The binder covered a largely helical surface of the glycosyl transferase family 28 C-terminal domain-containing protein from Clostridia, running from the target's last helix across neighbouring helices and loops.

Target sequence: MIFVILGTHELEFKRLLKYLEDMDIKEKVVIQSGNTQFSSEKYEIIPFLSQSDFDKYIDESELIITHGGVGSILTGLKHNKKVITMARLSKYNEHNDDHQLEICNKLSKEGYTINCTDFESLKEAIYNYRDIELKPYIFNNDELVNFIDETIKNI

Starting sequence of the 92-residue minibinder: SIEIYDKVLKWLLTLFGIEKKRIKRLKKAVKKAEKKGKAEEVIANILVKLFSVHSDNPYAAAVLEELQKAKSPRAVVETALRLALADGFDPN

Predicted complex (target, then binder):
């Protein structure tokens, strides 16, 4: 299953959904569309998910396609899923700034994710992701946990 | 009210794998700090520490850079809220 996450931003991200609609994807595709208005003849579109349903689709997925939101990206990496990103861009009125593009570029340059900027790169990534080796992201919280515990004691 | 900033902190700590039990203890401590007028400072310090600890992650490094431009605890938590809303944080 491919799980597509547009986030809950108030601005629409139709460009990603239009690209997916113009493809012939054989896998089951589930799209969390958020505030994006879109009708698909091909894919299941669900505007908003409960946290439990969101976690279920993460677990069932073999591939996550997401906007450049940290929440969806890190959730995918934490669950050892392959993650394709397409950043929301201000020039298309998808976001107030281009900070998502900077994040997506940095993560892909470091080998954690596959970043896509157009139809052809997205199609190629969806077709080839099984053959792409990605670096696992490791969370180490020992120092943070100690800082939190000290903060609690000192209040 | 500092409730929204506390929710952003909880969301980010959850994303980075901090256990629910510890987050709940921290929430109680933030309420105590609020009575002393220090809640924003406490939240801001933990946010900066969170992204500092994970600065080998390119995302966390970029967020830390934005937080370090802030000139006060209030500016830190407001920046964190703005970035969180852009990245899928649901305040409801």

Nothing was measured in a laboratory: every structure and every outcome was computed. At the outset, binder helices 2 and 3 lay along target residues E143 to I155, while helices 1, 4 and 5 gathered near target V70 and G71. Each step applied one or more swaps to the baseline, the best design up to that point, and only improvements were carried forward.

## Step 1: K32R+R82E+D87I

In the prediction, K32R+R82E+D87I seemed to hurt binding. Binder R32 exchanged packing against target I155 for a hydrogen bond to the I152 backbone. Reversing the charge at position 82 removed a salt bridge to target D97, and binder I87 lost the backbone hydrogen bond to target G71. Either polar loss could have contributed.

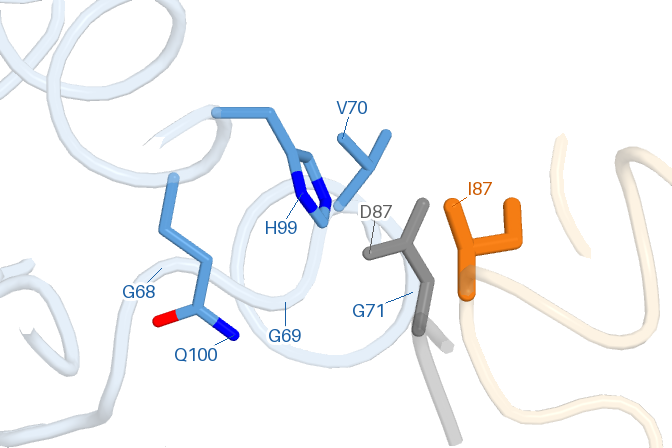
D87I is shown with the old side chain gray, the new one orange, and target residues, including G69, V70 and G71, blue. Throughout, dashed lines are the polar contacts of just the one model drawn; the text follows the consensus of the predictions, so the two can differ.

## Step 2: I18V+I46V+A62R

Relative to the baseline, I18V+I46V+A62R raised the predicted affinity, and all three swaps were kept. Binder A62 had only grazed the target, whereas the longer arginine reached target H99. Binder V46 rested on target I148 instead of F147, and binder V18 drew back from target N141 and L144. The gain could not be assigned to any single swap.

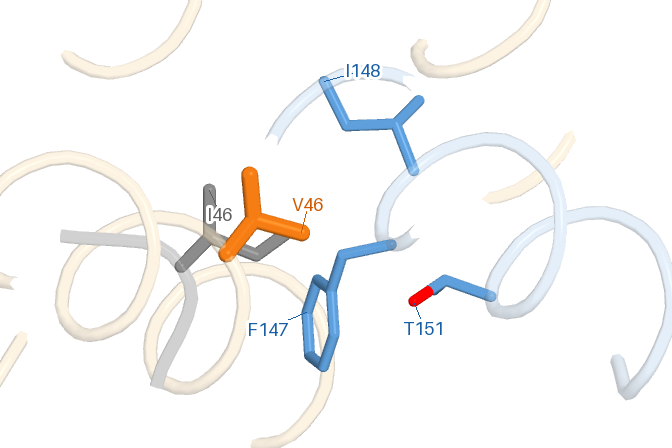
I46V is shown beside target F147, I148 and T151.

## Step 3: F16M+L26F

With F16M+L26F, the binder was predicted to bind far less readily. In helix 1, methionine preserved the backbone hydrogen bond to target N141 and the contact with F139, but lost L74. Binder F26 met target I148 and I152 as leucine had, which made position 16 the likelier, though unproven, cause.

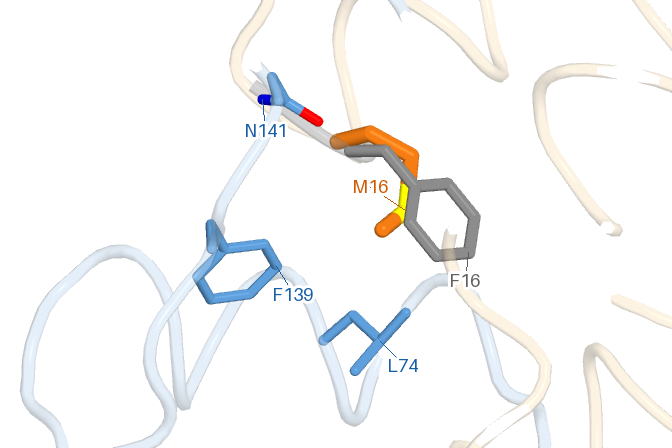
F16M is shown with target L74, F139 and N141.

## Step 4: L13I+L50M

The L13I+L50M form gripped the target less tightly in the model. Binder residue 13 still brushed target I148, and binder residue 50, in helix 3, still lay against target L144. These nearly unchanged contacts did not explain the decline.

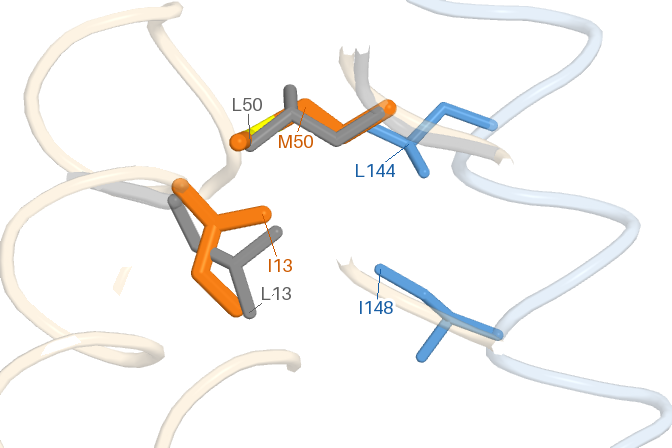
L13I+L50M is shown near target L144 and I148.

## Step 5: Y59L

Y59L appeared to weaken the computed binding. In helix 4, leucine retained target V70 and I103 and added I73, L74 and L107, but binder R62 and D87 lost interactions with target H99. Removing the aromatic ring may have shifted the binder at a cost that the added packing did not repay.

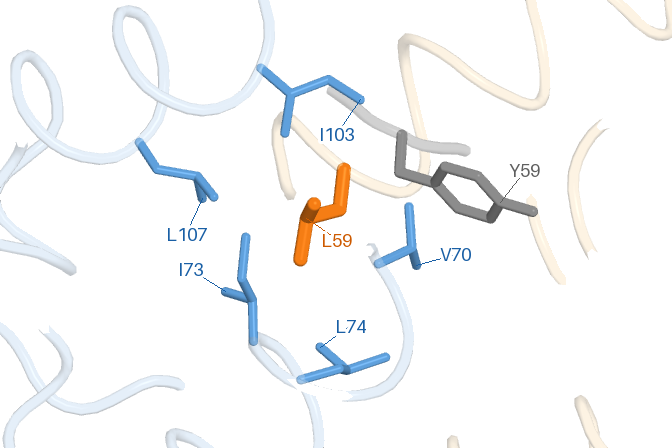
Y59L is shown among target V70, I73, L74, I103 and L107.

## Step 6: W11Q+R22L+Y59W

Predicted affinity was neither raised nor lowered by W11Q+R22L+Y59W, so the baseline stood. Binder Q11 gave up a marginal contact with target G71, and binder W59 covered target V70 and I103 like tyrosine. In helix 2, L22 still met target V145 and I148 without the salt bridge to D149, suggesting that this bridge was dispensable unless another swap compensated.

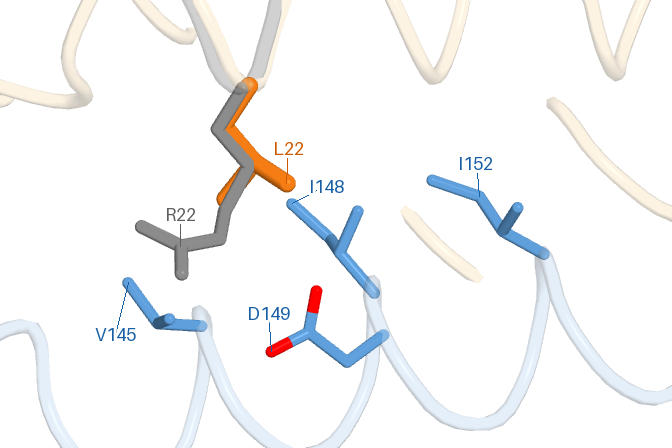
R22L is shown beside target V145, I148, D149 and I152.

## Step 7: H54F

Carrying H54F, the binder was expected to bind less readily. The histidine in helix 3 had formed a hydrogen bond with target N141. Phenylalanine leaned on target N140 and N141, but its ring had no polar atoms to offer these amides, which probably accounted for the loss.

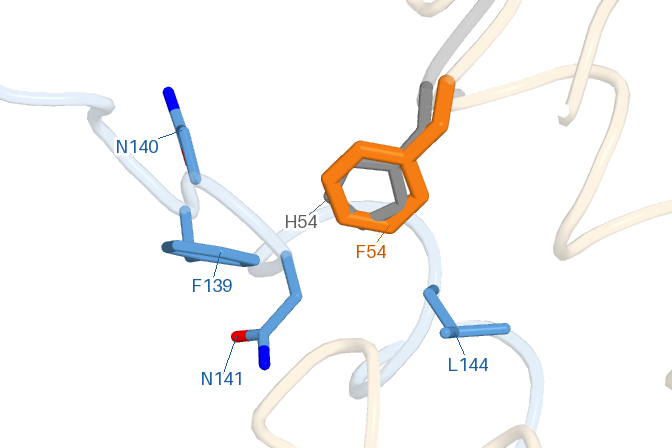
H54F is shown with target F139, N140, N141 and L144.

## Step 8: F16H+V53L+R62K

The F16H+V53L+R62K form had a much looser predicted grip. Binder H16 kept its backbone bond to target N141 but left the hydrophobic L74 and F139, plausibly because its ring was too polar. Binder L53 added contact with target L144, while binder K62 traded target H99 for a salt bridge with E102. Helix 3 also lost packing elsewhere, so the cause was not isolated.

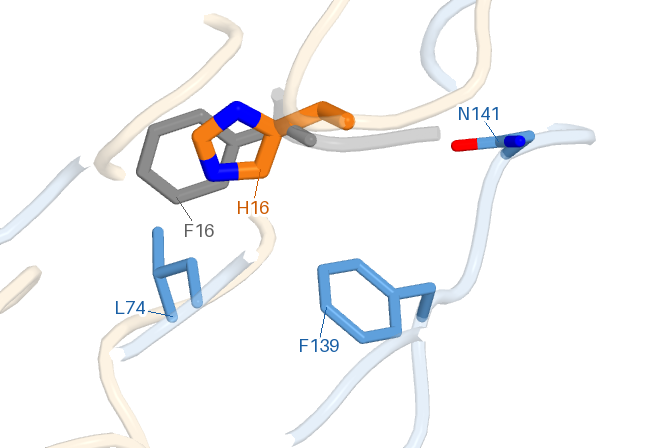
F16H is shown near target L74, F139 and N141.

## Step 9: F16Y+V46T

F16Y+V46T seemed not to matter for modelled binding and was not kept. Binder Y16 lost target F139 but held L74 and the backbone bond to N141, suggesting that L74 was the more valuable packing partner. The more polar T46 in helix 3 only skimmed target I148, with no evident net penalty.

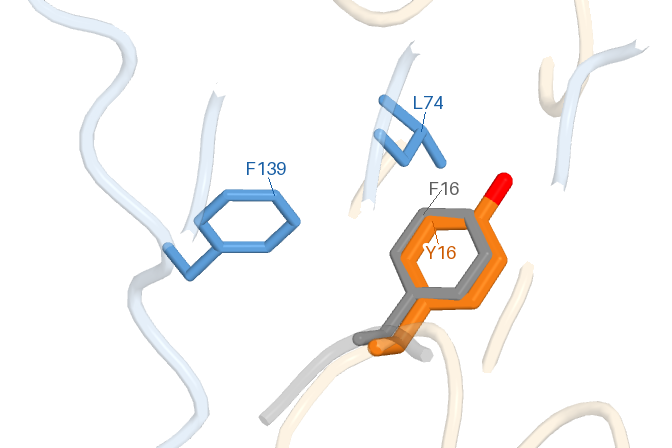
F16Y is shown beside target L74 and F139.

## Step 10: D56S+V77A

D56S+V77A raised the computed affinity and gave a new baseline. Neither binder position, one in a loop and the other in helix 5, touched the target steadily before or after. Elsewhere, binder G17 gained a backbone hydrogen bond to target N141, and binder V53 and P58 settled against target L144 and I103, respectively. The benefit was presumably indirect, perhaps a change in how the helices sat.

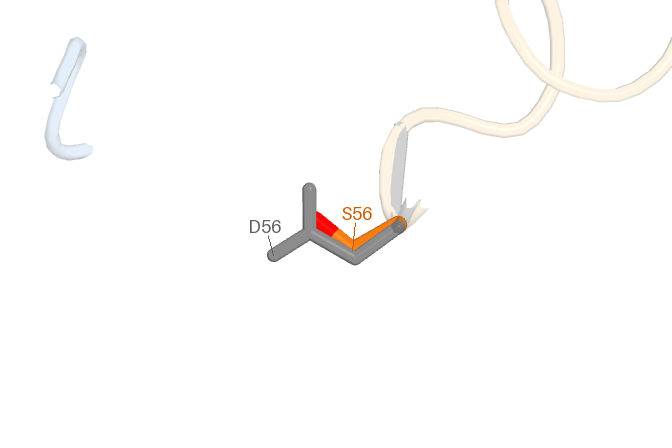
D56S is shown with no target residue close enough to be drawn.

## Step 11: N45K+K49H

With N45K+K49H, the binder was predicted to bind about as before, and the baseline stayed. Both helix 3 positions still rested on target F147, and binder H49 also retained target L144. The salt bridge from binder K49 to target E143 disappeared, hinting that packing mattered more here than charge pairing.

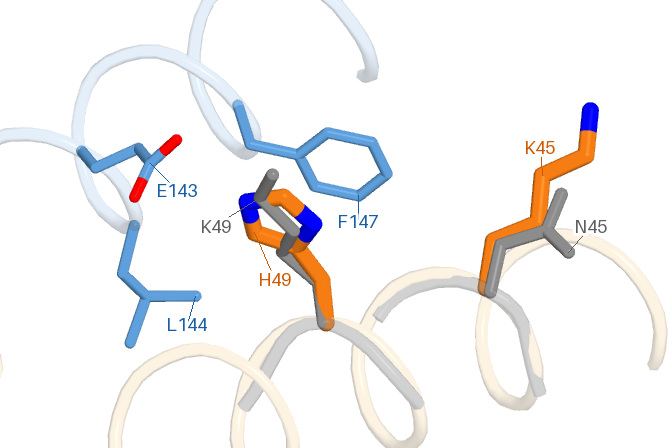
N45K+K49H is shown with target E143, L144 and F147.

## Step 12: R62M

The R62M form was computed to hold the target less tightly. In the baseline, this helix 4 arginine paired with target D97 and lay against H99. Methionine instead met target E102, I103 and K106. This lone swap suggested that neutral packing was a poor substitute for a positive charge reaching target D97.

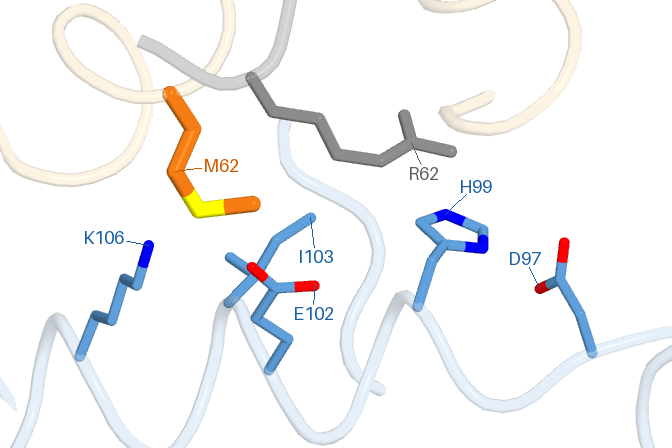
R62M is shown among target D97, H99, E102, I103 and K106.

## Step 13: L13Q+L15F+R62K

L13Q+L15F+R62K seemed to hurt predicted binding severely. Beforehand, binder L13 had grazed target L144 and I148, binder L15 had nestled against target V70, G71 and L74, and binder R62 had engaged target D97 and H99. The variant could not be placed reliably on the target, so its contacts were unknown and no swap could be singled out.

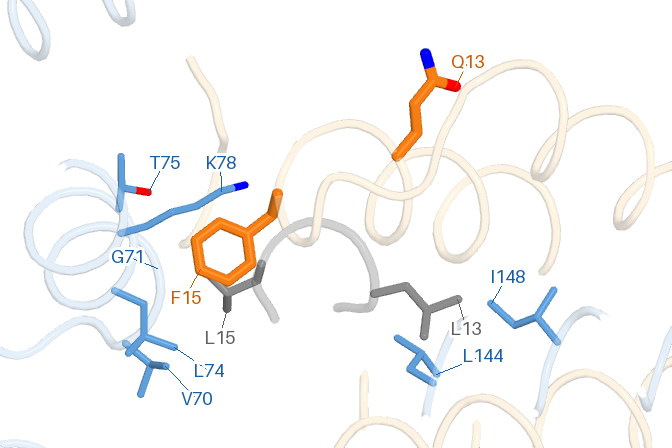
L13Q+L15F is shown with target residues including V70, G71, L74, L144 and I148.

## Step 14: Y59F

Y59F left the expected affinity about level with the baseline and was set aside. Phenylalanine stayed against target V70 but lost I103. Since leucine had fared worse here and tryptophan had been tolerated alongside other swaps, the aromatic ring appeared more important than the tyrosine hydroxyl.

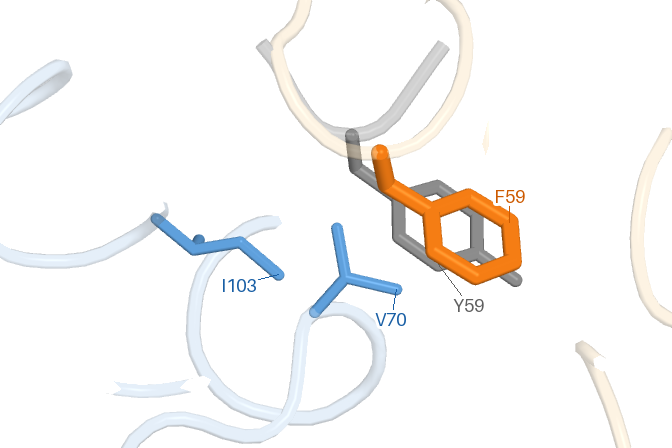
Y59F is shown beside target V70 and I103.

## Step 15: A86S

Bearing A86S, the binder bound much as before in the model, so the swap was not retained. The alanine in helix 5 had scarcely reached target H9 and H95. Serine made a backbone hydrogen bond to target H95, which perhaps did little more than replace a bond to water.

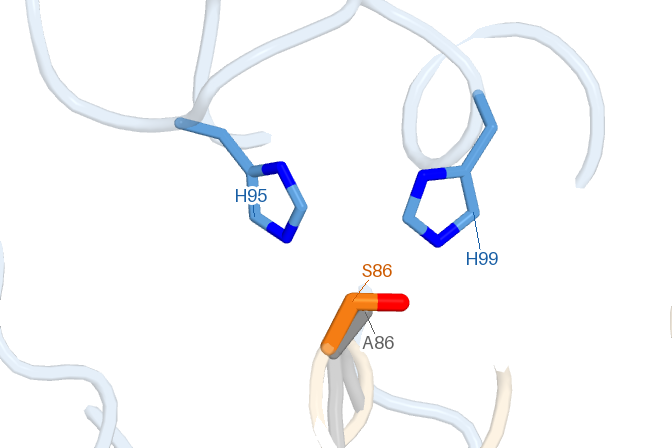
A86S is shown near target H95 and H99.

## Step 16: F16L

The F16L form was predicted to grip far less tightly. Leucine maintained the backbone bond to target N141 but lost L74, and neighbouring binder L15 slipped off target V70. With position 16 changed alone, hydrophobicity evidently was not enough. The methionine, histidine and leucine variants had all lost target L74, suggesting a need for the reach of a six-membered aromatic ring.

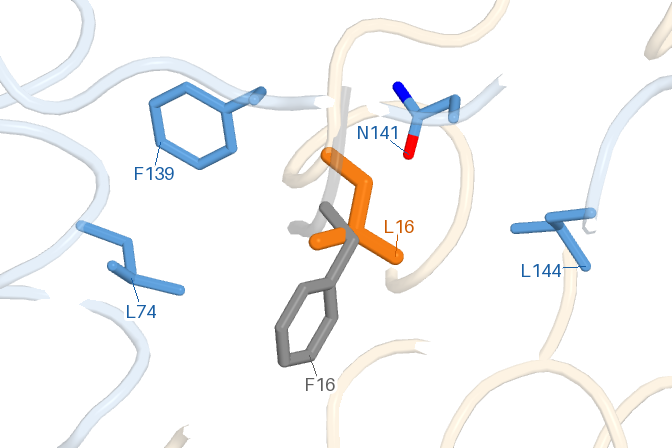
F16L is shown with target L74, F139, N141 and L144.

## Step 17: D87G

D87G appeared to impair modelled binding. In the baseline, this helix 5 aspartate touched target H99 and formed a hydrogen bond with it. Glycine instead bonded backbone to backbone with target V70 and G71, while binder R62 switched its salt bridge from target D97 to E102. The new bonds apparently did not make up for the disrupted polar network.

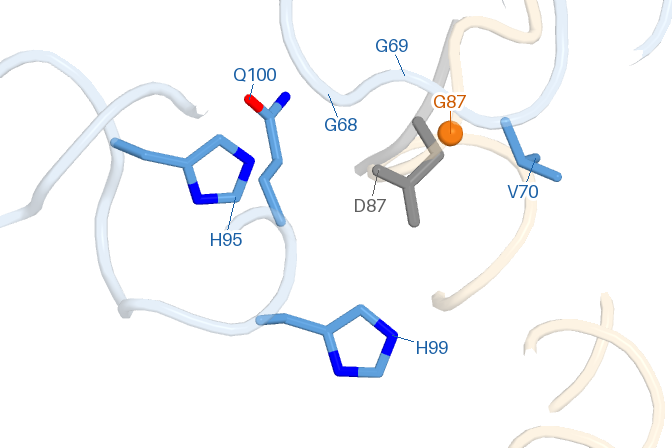
D87G is shown among target residues including G69, V70, H99 and Q100.

## Step 18: L15N

Compared with the baseline, L15N raised the predicted affinity and was kept. In helix 1, asparagine retained target G71 but released V70 and L74. Meanwhile, binder W11 came to rest on target V70, and binder D87 gained a hydrogen bond to target Q100. The polar side chain may have let these residues seat better, since its own contacts did not explain the gain.

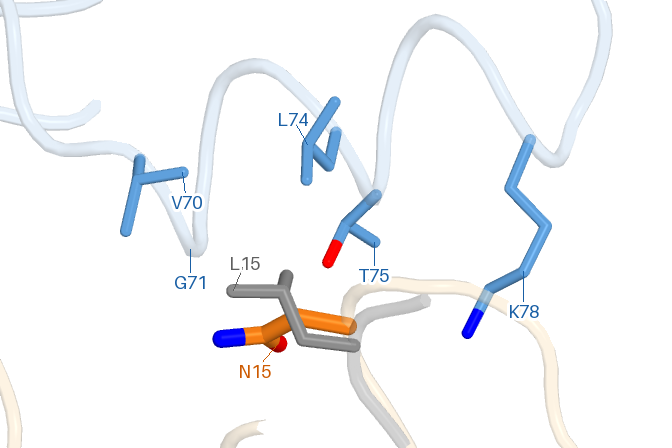
L15N is shown with target V70, G71, L74, T75 and K78.

## The resulting design

The best design combined L15N+I18V+I46V+D56S+A62R+V77A. It was predicted to bind far better than the starting design, and its interface was modelled with confidence.

Final sequence: SIEIYDKVLKWLLTNFGVEKKRIKRLKKAVKKAEKKGKAEEVIANVLVKLFSVHSSNPYAARVLEELQKAKSPRAVAETALRLALADGFDPN

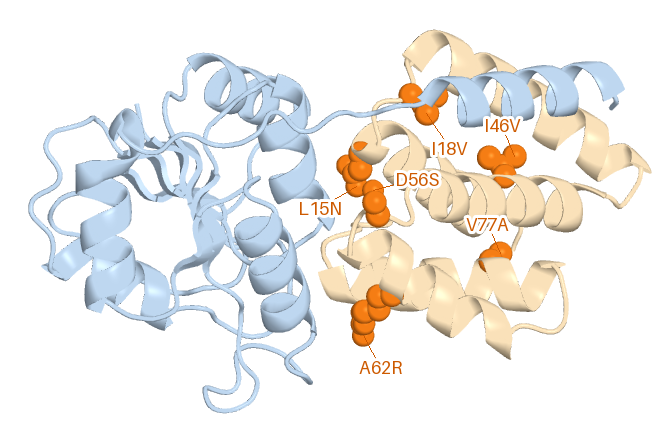
The whole final complex is shown with the target pale blue, the binder pale orange and the side chains that differ from the start as orange spheres.

The predictions most clearly favored phenylalanine at binder position 16, set against target L74, with tyrosine apparently tolerated. They also favored an aromatic ring at binder position 59 against target V70, histidine at 54 bonded to target N141, and arginine at 62 with aspartate at 87 to engage the polar patch of target D97, H99 and Q100. Asparagine was preferred to leucine at binder position 15, and binder S56 and A77 helped as a pair without steady target contact.

Along the target's last helix, binder positions 22, 26, 45, 46, 49 and 50 covered a hydrophobic strip including target L144, F147, I148 and I152, where side chains able to pack seemed more useful than the salt bridges tested. The predictions argued against aliphatic residues or histidine at binder position 16, phenylalanine at 54, leucine at 59, and any trade of the interactions around target H99 for extra contacts elsewhere.